Student: The target is ClpS, the ATP-dependent Clp protease adapter protein from Moraxellaceae.

Target sequence: MTNTKMHFLPTFKILPMLPCCHLDNDNEQDTDLLLAPELKTEEPQYFAVVLYNDDYTPMGFVVEVLMDCFQMPMVKALEVMLAVHREGRGVAGVYSRDIAETKSWAVNTAARKAGYPLLALVEPC

Starting nanobody, numbered sequentially: QVQLVESGGGLVQAGGSLRLSCAASGSALGLLTMGWYRQAPGKQRELVAAIDVLGEIEYADSVKGRFTLSRDNAKNTVYLQMNSLKPEDTAVYYCNVGVIREYWGQGTQVTVSS

The two are predicted to dock like this:
């Protein structure tokens, strides 16, 4: 139903990785459409925001991003940051398209302002 | 919404000391990077010292050994102890908080006279 407030979103390349769909944490959950009696969606409804490792972004910056932008408690933010460091990537959260793109944009904007190459991408689930 | 209360600036003779404090308060406040920048007349604003959410502290080279940053997590307050002050330290000092949404204090004047 309804409530997409997206209108025009930046385009990101979607990587062919598969693991993004199993996070259970969606804080902006709302439910659901009026267009037809049996409403079916033909496109992914959920998108992961995925952070990618690099050698230059400080660990404290990543932890703060996860706590502030993705509403993680410190223990969870540390776990995700370590997963990004160890595995090259980690899922920060799963959201509707509009929310995922807004959060990805916020992370990338803050990183570039601080001079860091940290990358957040939106990947369909 | 975050509010910052800065204090501790003033006039001091070279060789003296000052201690700045910045208390952050707000309805959704968690741990954030906190620190101090300064701006002298005609110069760009520069980092003085900052402490991140993991407790790692960065200092500008010009202040290492003379300034000490500390944080009281329970009060969301950061302190800058400034020792062995020089006239070159004269500037408006600004508290800075956060990396996603940045918050800035109004600034406090530090003036070091010879």
């Amino acid at each position: 139903m309804t409530n997409t407030k997206m209108h025009f979103l930046p385009t990101f390349k979607i990587l062919p990785m598969l693991p993004c769909c199993h996070l259970d944490n969606d804080n902006e959950q709302d439910t659901d459409l009026l267009l037809a009696p049996e409403l079916k969606t033909e496109e992914p409804q959920y998108f992961a925001v995925v952070l990618y490792n690099d050698d230059y972004t400080p660990m404290g910056f990543v932890v703060e991003v996860l706590m502030d932008c993705f509403q993680m408690p410190m223990v969870k933010a540390l776990e995700v940051m370590l997963a990004v460091h160890r595995e090259g990537r980690g899922v920060a959260g799963v959201y509707s398209r509009d929310i995922a793109e807004t959060k990805s944009w916020a992370v990338n904007t803050a990183a570039r302002k601080a001079g860091y190459p940290l990358l957040a991408l939106v990947e369909p689930c | 919404q975050v509010q910052l209360v800065e204090s501790g600036g003033g006039l001091v003779q070279a060789g003296g000391s000052l201690r700045l404090s910045c208390a952050a308060s707000g309805s959704a406040l968690g741990l954030l990077t906190m620190g101090w920048y300064r701006q002298a007349p005609g110069k760009q604003r520069e980092l003085v010292a900052a402490i991140d959410v993991l407790g790692e502290i960065e200092y500008a080279d010009s202040v290492k050994g003379r300034f000490t940053l500390s944080r009281d997590n329970a009060k969301n307050t950061v302190y800058l102890q400034m020792n062995s002050l020089k006239p070159e330290d004269t500037a408006v000092y600004y508290c800075n908080v956060g990396v996603i949404r940045e918050y800035w204090g109004q600034g406090t004047q530090v003036t070091v006279s010879s």

Tutor: Every structure and binding outcome here is a computational prediction, and none is an assay result.

Student: The first step changes the binder by L31Y, V53F and R101N. L31 grazes target M67 and M74, V53 rests on G60, V63 and E64, and R101 brushes D68. Would binding suffer?

Tutor: Yes, predicted binding suffers badly, so the starting design remains our reference, the best so far. Y31 hydrogen-bonds to target D68, but F53 sits against V63 and M74, the pose shifts, and binder L54 loses V63. The bulk at 53 may be responsible, though this step cannot separate the changes.

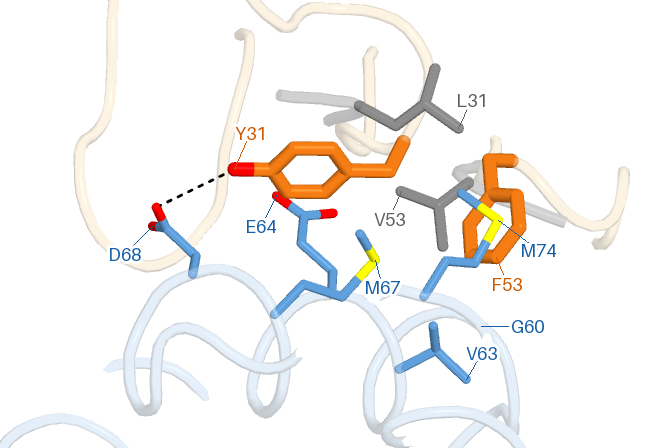
V53F and L31Y near target V63, E64, D68 and M74, with old side chains gray, new ones orange and target residues blue. Here and below, any dashes link polar atoms that lie close in one sampled model; the text goes by what most predictions agree on, which may be fewer bonds.

Student: Binder V99, in CDR3, lies against target F61 and E64, with a backbone hydrogen bond to E64. Is binding preserved in V99H?

Tutor: Preserved and improved, the prediction says, so V99H joins the reference. Histidine keeps the same contacts, while binder L32 gains contact with target D68 and binder R101 forms a salt bridge to it. The benefit may come from how the neighbouring loops settle.

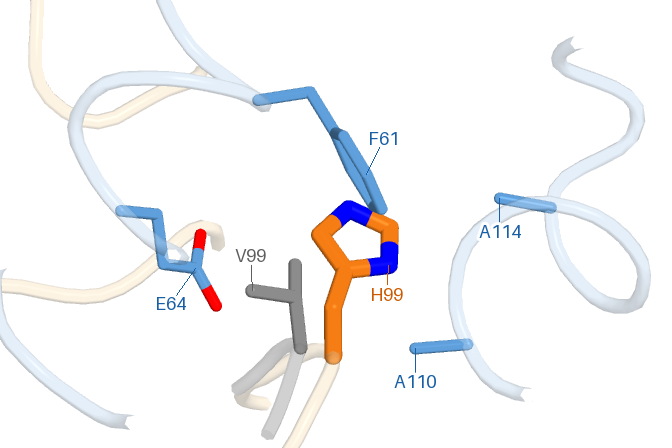
V99H beside target F61 and E64, with the old binder laid onto the new pose.

Student: Binder V53, in CDR2, now touches target G60, V63, E64 and M67. Evaluate V53F alone: better, worse or equivalent?

Tutor: A far worse predicted binder, with no reliable placement on the target. The ring probably cannot fit where valine sits close against the helix.

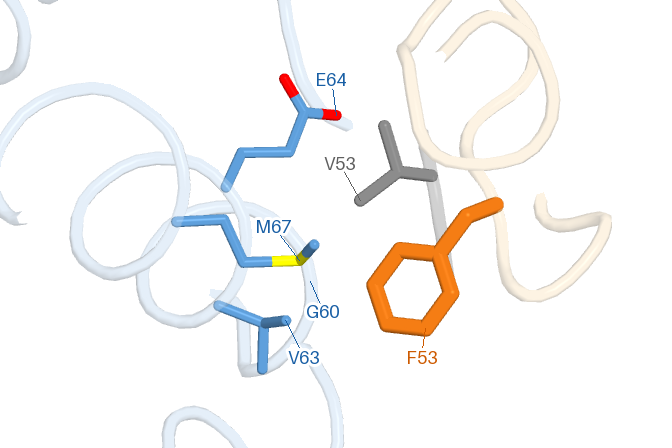
V53F with target G60, V63, E64 and M67.

Student: Binder T33 hydrogen-bonds twice to target E64, binder D52 touches G60, and binder R101 has a backbone hydrogen bond and salt bridge to D68. Do T33I, D52S and R101D improve complementarity?

Tutor: No, computed binding worsens sharply, and no convincing complex emerges. Isoleucine lacks threonine's hydroxyl, and D101 would put an acid near target D68. Either could hurt.

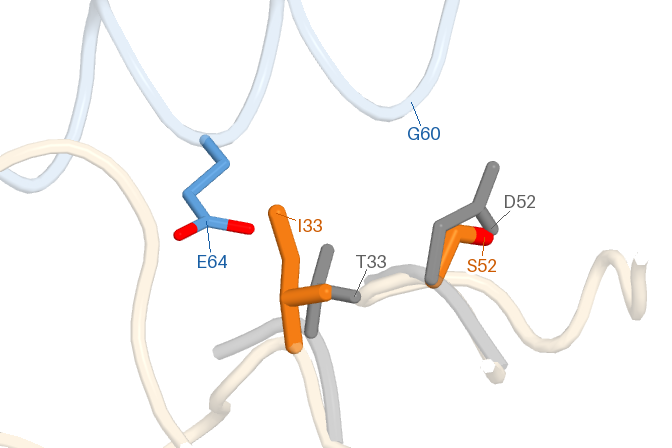
T33I and D52S overlaid on the earlier pose, near target G60 and E64.

Student: Binder L32 touches target E64 and D68, while H99 meets F61 and E64, and R101 pairs with D68. Do L32Y, H99R and R101Y reduce binding?

Tutor: Yes, they greatly reduce predicted binding. R99 keeps histidine's contacts, but Y32 only skims its partners, and Y101 touches D68 without a salt bridge. Binder D52 and L54 also lose target G60 and V63, respectively, suggesting that several loops loosen.

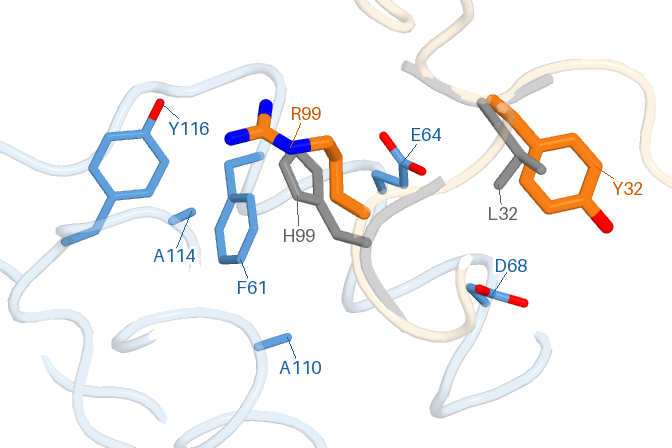
H99R and L32Y with target F61, E64 and D68.

Student: Binder I100 rests on target V65 and C69, between H99 on F61 and E64 and R101 on D68. With H99Y, I100D and R101I, would binding suffer?

Tutor: Yes, it is expected to suffer severely, and the pose becomes uncertain. Putting a charge against nonpolar side chains while removing a salt bridge is a plausible cause, though the tyrosine could contribute.

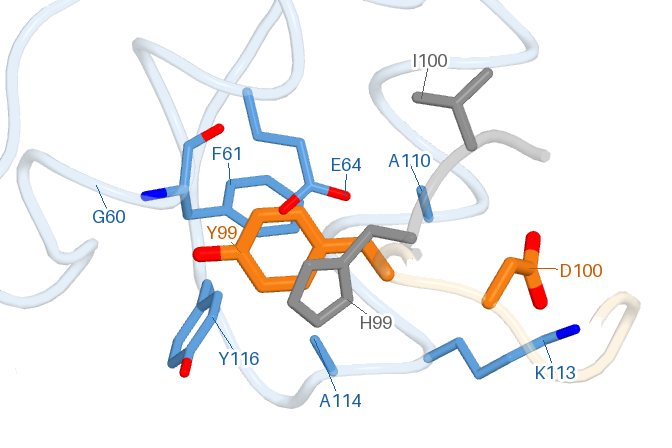
H99Y and I100D overlaid on the earlier pose, near target F61, E64 and K113.

Student: Binder L32, in CDR1, leans on target E64 and D68. Is binding preserved in L32K?

Tutor: Yes, essentially preserved in the prediction, and the reference stays. K32 makes a salt bridge to D68 as binder R101 loses its own, so one charge pair seems simply to replace another.

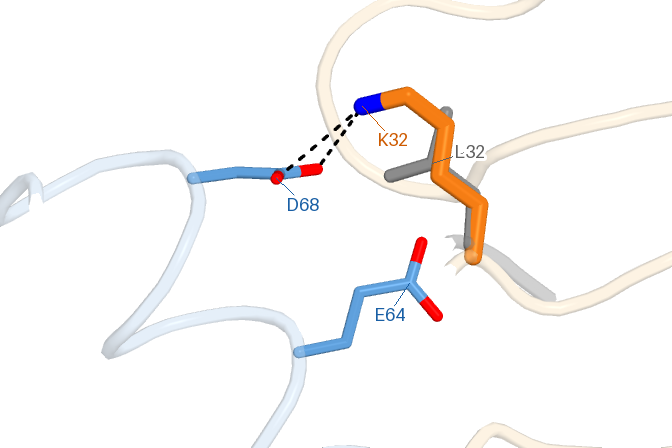
L32K beside target E64 and D68.

Student: Evaluate L31Y, L32K and D52T together. Binder L31 lightly touches target M67 and M74, L32 meets E64 and D68, and D52 meets G60. Better, worse or equivalent?

Tutor: A better predicted binder, and all three changes enter the reference. Y31 lies along target E64, M67 and D68 and hydrogen-bonds to D68, K32 bridges to D68, and T52 keeps G60. Binder E56 gains target P58 and M59, although binder V53 and L54 shed some contacts. The tyrosine's broader coverage may help, but no change earns the credit alone.

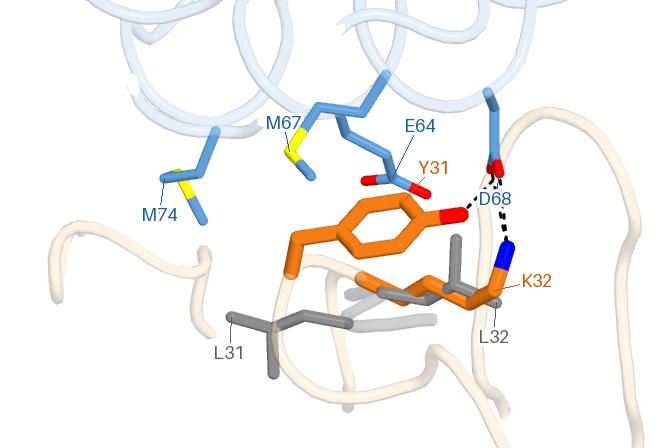
L31Y and L32K with target E64, M67, D68 and M74.

Student: Binder T33 hydrogen-bonds to target E64 through both backbone and side chain. Does T33H improve complementarity?

Tutor: No, modelled binding worsens. H33 keeps only the backbone bond, and extra contacts from binder K32 and E102 do not compensate. A short hydroxyl side chain seems better placed to meet that carboxylate.

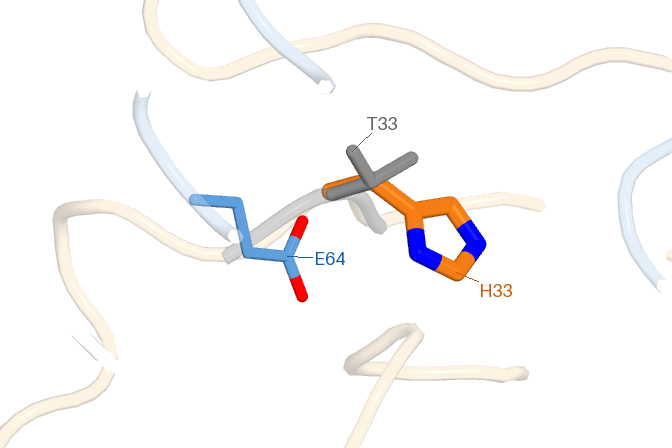
T33H beside target E64.

Student: Binder K32 pairs with target D68, H99 meets F61 and E64, and I100 now touches D68 and C69. Do K32L, H99P and I100V reduce binding?

Tutor: Yes, predicted binding falls steeply, leaving no dependable pose. Proline constrains the loop and has no amide hydrogen, so it may break the backbone bond to E64. The other changes also remove a charge and shorten a nonpolar side chain.

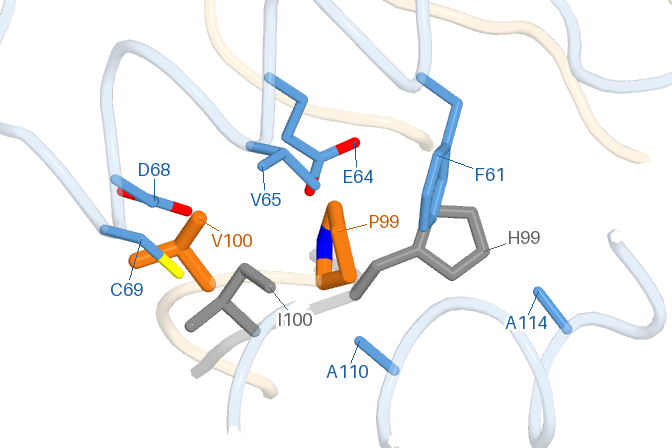
I100V and H99P overlaid on the earlier pose, near target F61, E64, D68 and C69.

Student: If K32R were made at the binder's salt bridge to target D68, would binding suffer?

Tutor: No, it is predicted to hold steady, and the reference keeps lysine. R32 retains the bridge and adds target E64, while binder I100 gains V65. Either positive side chain appears to serve.

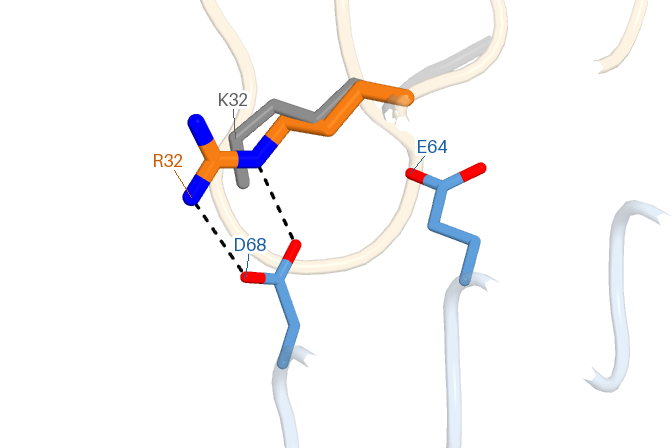
K32R with target E64 and D68.

Student: Binder Y31 covers target E64, M67 and D68 and hydrogen-bonds to D68. Is binding preserved in Y31D?

Tutor: No, computed binding is greatly reduced. D31 scarcely reaches E64 and M67, and the hydrogen bond is gone. This isolates position 31, where the likely costs are losing the ring's surface and bringing a negative charge near two target acids.

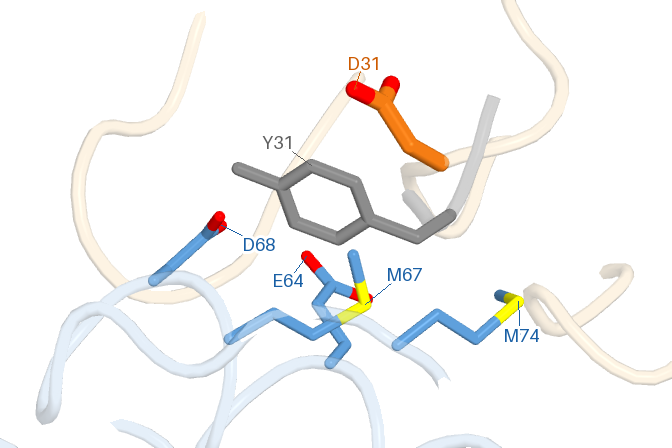
Y31D with target E64, M67, D68 and M74.

Student: Binder E102 forms a salt bridge with target K113, T33 bonds to E64, and Y31 spans E64, M67 and D68. Are Y31N, T33S and E102I together better, worse or equivalent?

Tutor: Worse, by prediction. S33 keeps both hydrogen bonds, but N31 touches target M67 and M74 without bonding to D68, and I102 only grazes K113. The losses at 31 and 102 look likelier causes than the serine.

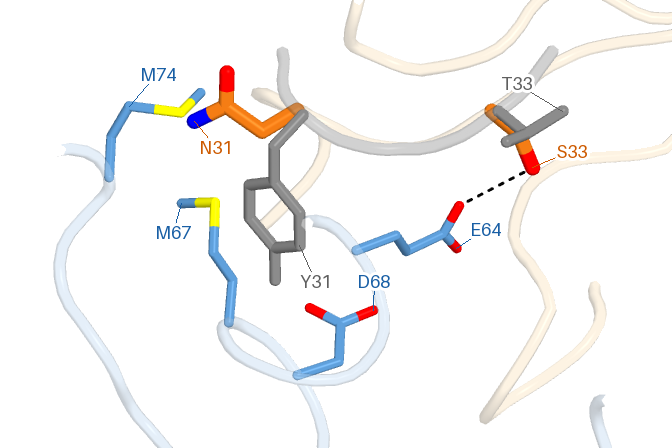
Y31N and T33S with target E64, M67, D68 and M74.

Student: Do Y31R, T52Y and R101S improve complementarity? Binder Y31 sits on target E64, M67 and D68, T52 touches G60, and R101 now only brushes D68.

Tutor: No, predicted binding becomes much worse. Y52 spreads over target P58, G60, F61 and Y116, hydrogen-bonding to Y116, and S101 still brushes D68. However, R31 touches only M74, and binder E56 loses its packing against P58 and M59. Those losses may outweigh the added contacts.

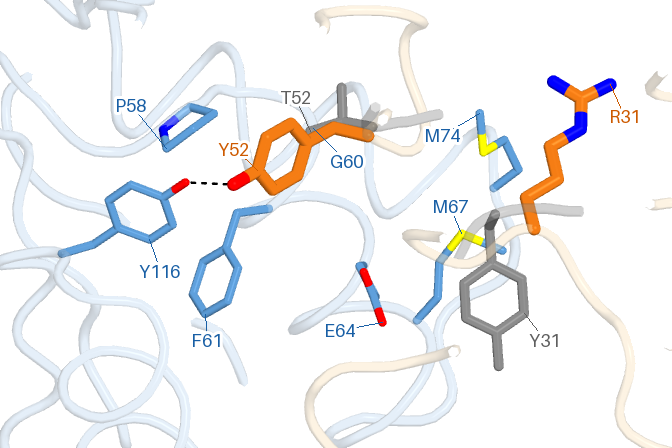
Y31R and T52Y with target P58, G60, F61, M74 and Y116.

Student: Binder E56 lies against target P58 and M59 and hydrogen-bonds to the backbone of M59 and G60. Binder V53 touches V63, and Y31 holds E64, M67 and D68. Do Y31W, V53P and E56Q reduce binding?

Tutor: Yes, by a wide predicted margin. W31 meets target M67 and M74, P53 trades V63 for G60 and E64, and Q56 loses M59. Tryptophan misses the D68 bond, suggesting that an aromatic ring alone is insufficient, but all three changes could contribute.

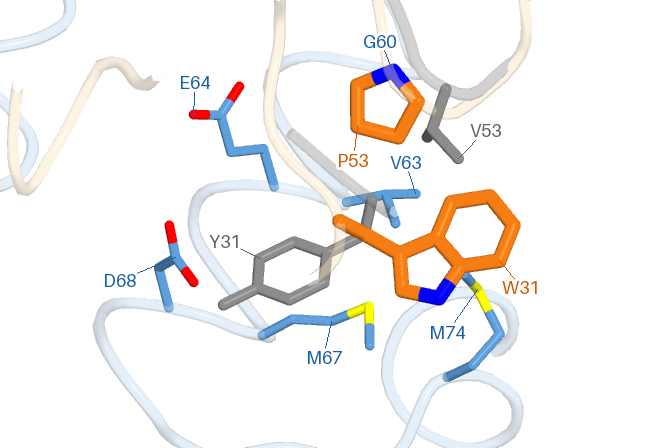
Y31W and V53P with target G60, V63, E64, M67 and M74.

Student: Binder E56 engages target P58 through G60, binder E58 hydrogen-bonds to target Y116, and binder I100 touches D68 and C69. With E56N, E58L and I100K, would binding suffer?

Tutor: Yes, modelled binding suffers heavily, with no trustworthy arrangement to inspect. Leucine cannot make a side-chain hydrogen bond, asparagine has less reach, and lysine may suit the surface near C69 poorly.

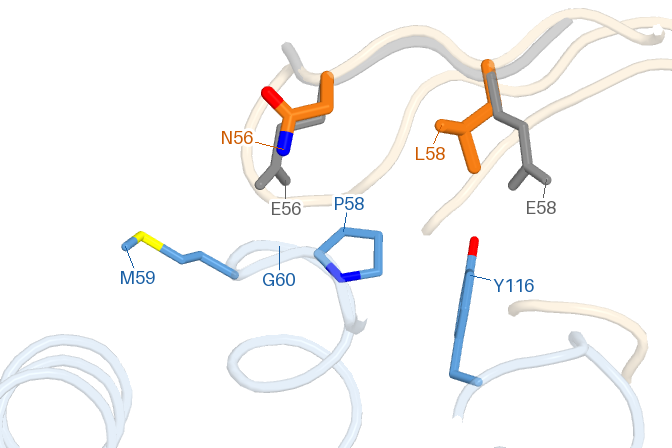
E56N and E58L overlaid on the earlier pose, near target P58, M59, G60 and Y116.

Student: Is binding preserved with Y31A, E56D and E102S? Binder Y31 bonds to target D68, E56 to M59 and G60, and E102 pairs with K113.

Tutor: No, it is predicted to be reduced. A31 retains only target M67, D56 keeps P58 and G60 but loses M59, and S102 makes no lasting contact. Each shorter side chain seems to fall short of a partner.

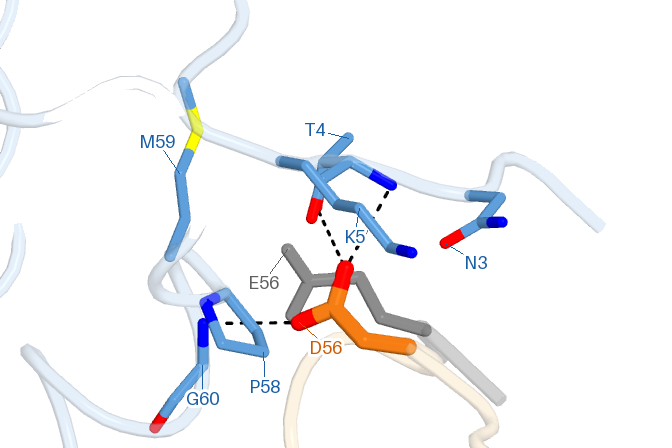
E56D with target P58, M59 and G60.

Student: Binder L54 rests on target M59 and G60. Evaluate L54F: better, worse or equivalent?

Tutor: Equivalent in the prediction, so the reference keeps leucine. F54 additionally reaches target V63 and L78, while binder V53 loses V63. This nonpolar patch appears to have room for a ring, but the gain may be offset next door.

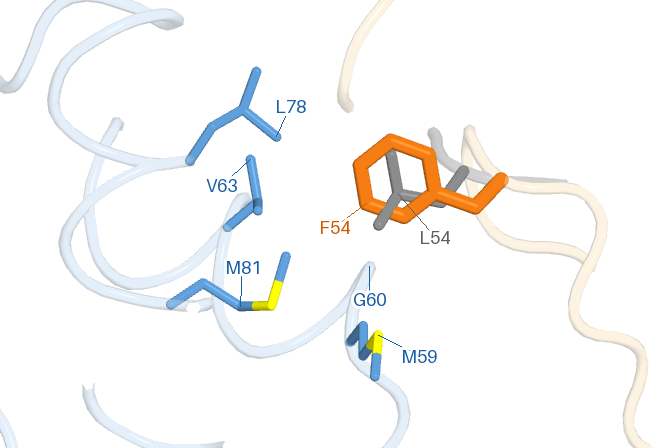
L54F with target M59, G60, V63, L78 and M81.

Student: Binder Y31 covers target E64, M67 and D68, H99 meets F61 and E64, and I100 meets D68 and C69. Do Y31N, H99Q and I100N reduce binding?

Tutor: Yes, expected binding drops drastically, and the binder cannot be placed with confidence. Replacing two rings and a branched hydrocarbon with polar amides probably strips too much packing from CDR1 and CDR3 at once.

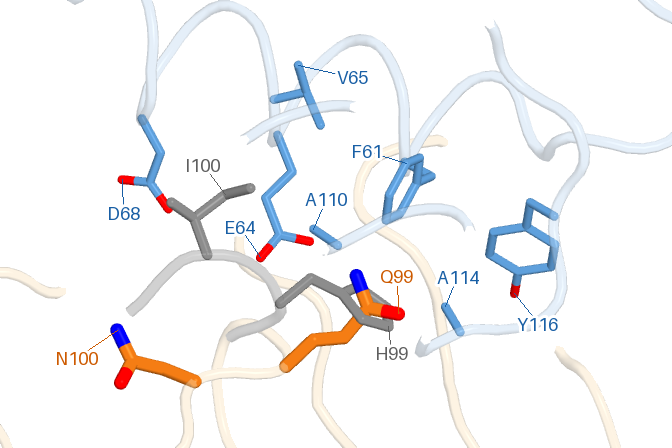
H99Q and I100N overlaid on the earlier pose, near target F61, E64, V65 and D68.

Student: Which design comes out best overall?

Tutor: The one carrying L31Y, L32K, D52T and V99H. It is predicted to bind far better than the start, with a confidently modelled interface.

Its sequence: QVQLVESGGGLVQAGGSLRLSCAASGSALGYKTMGWYRQAPGKQRELVAAITVLGEIEYADSVKGRFTLSRDNAKNTVYLQMNSLKPEDTAVYYCNVGHIREYWGQGTQVTVSS

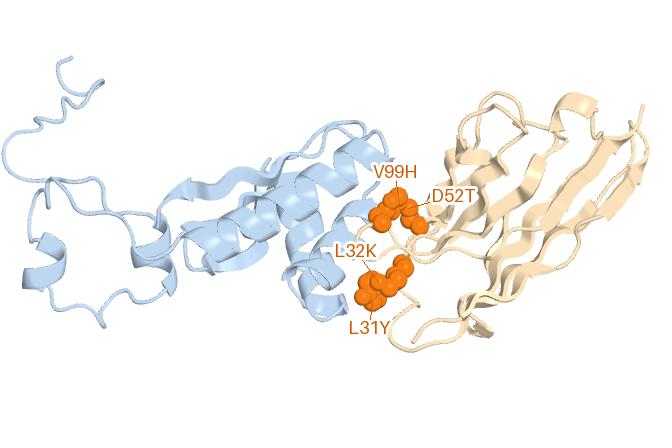
The final complex, target pale blue and binder pale orange, with side chains that differ from the start as orange spheres.

Student: What does this target want from a binder?

Tutor: The predictions favor hydrogen-bond donors and close packing around the target's acidic helix residues, E64 and D68. On the binder, that means tyrosine at 31, a small hydroxyl side chain at 33, and histidine at 99 with its backbone bond intact. Lysine or arginine suits 32, though lysine alone brings no gain.

Around that core, they favor a compact valine at binder 53, leucine or phenylalanine at 54, and keeping T52 and I100. Binder glutamates 56, 58 and 102 reach the target's M59 and G60 backbone, Y116 and K113, respectively. Support for these glutamates, T52 and I100 is less direct, since they change only in combinations.

The predictions argue against aspartate at 31, histidine at 33 and phenylalanine at 53, and more tentatively against proline at 99 or polar side chains at 100. Extra contacts appear to offer little when they come at the cost of existing ones.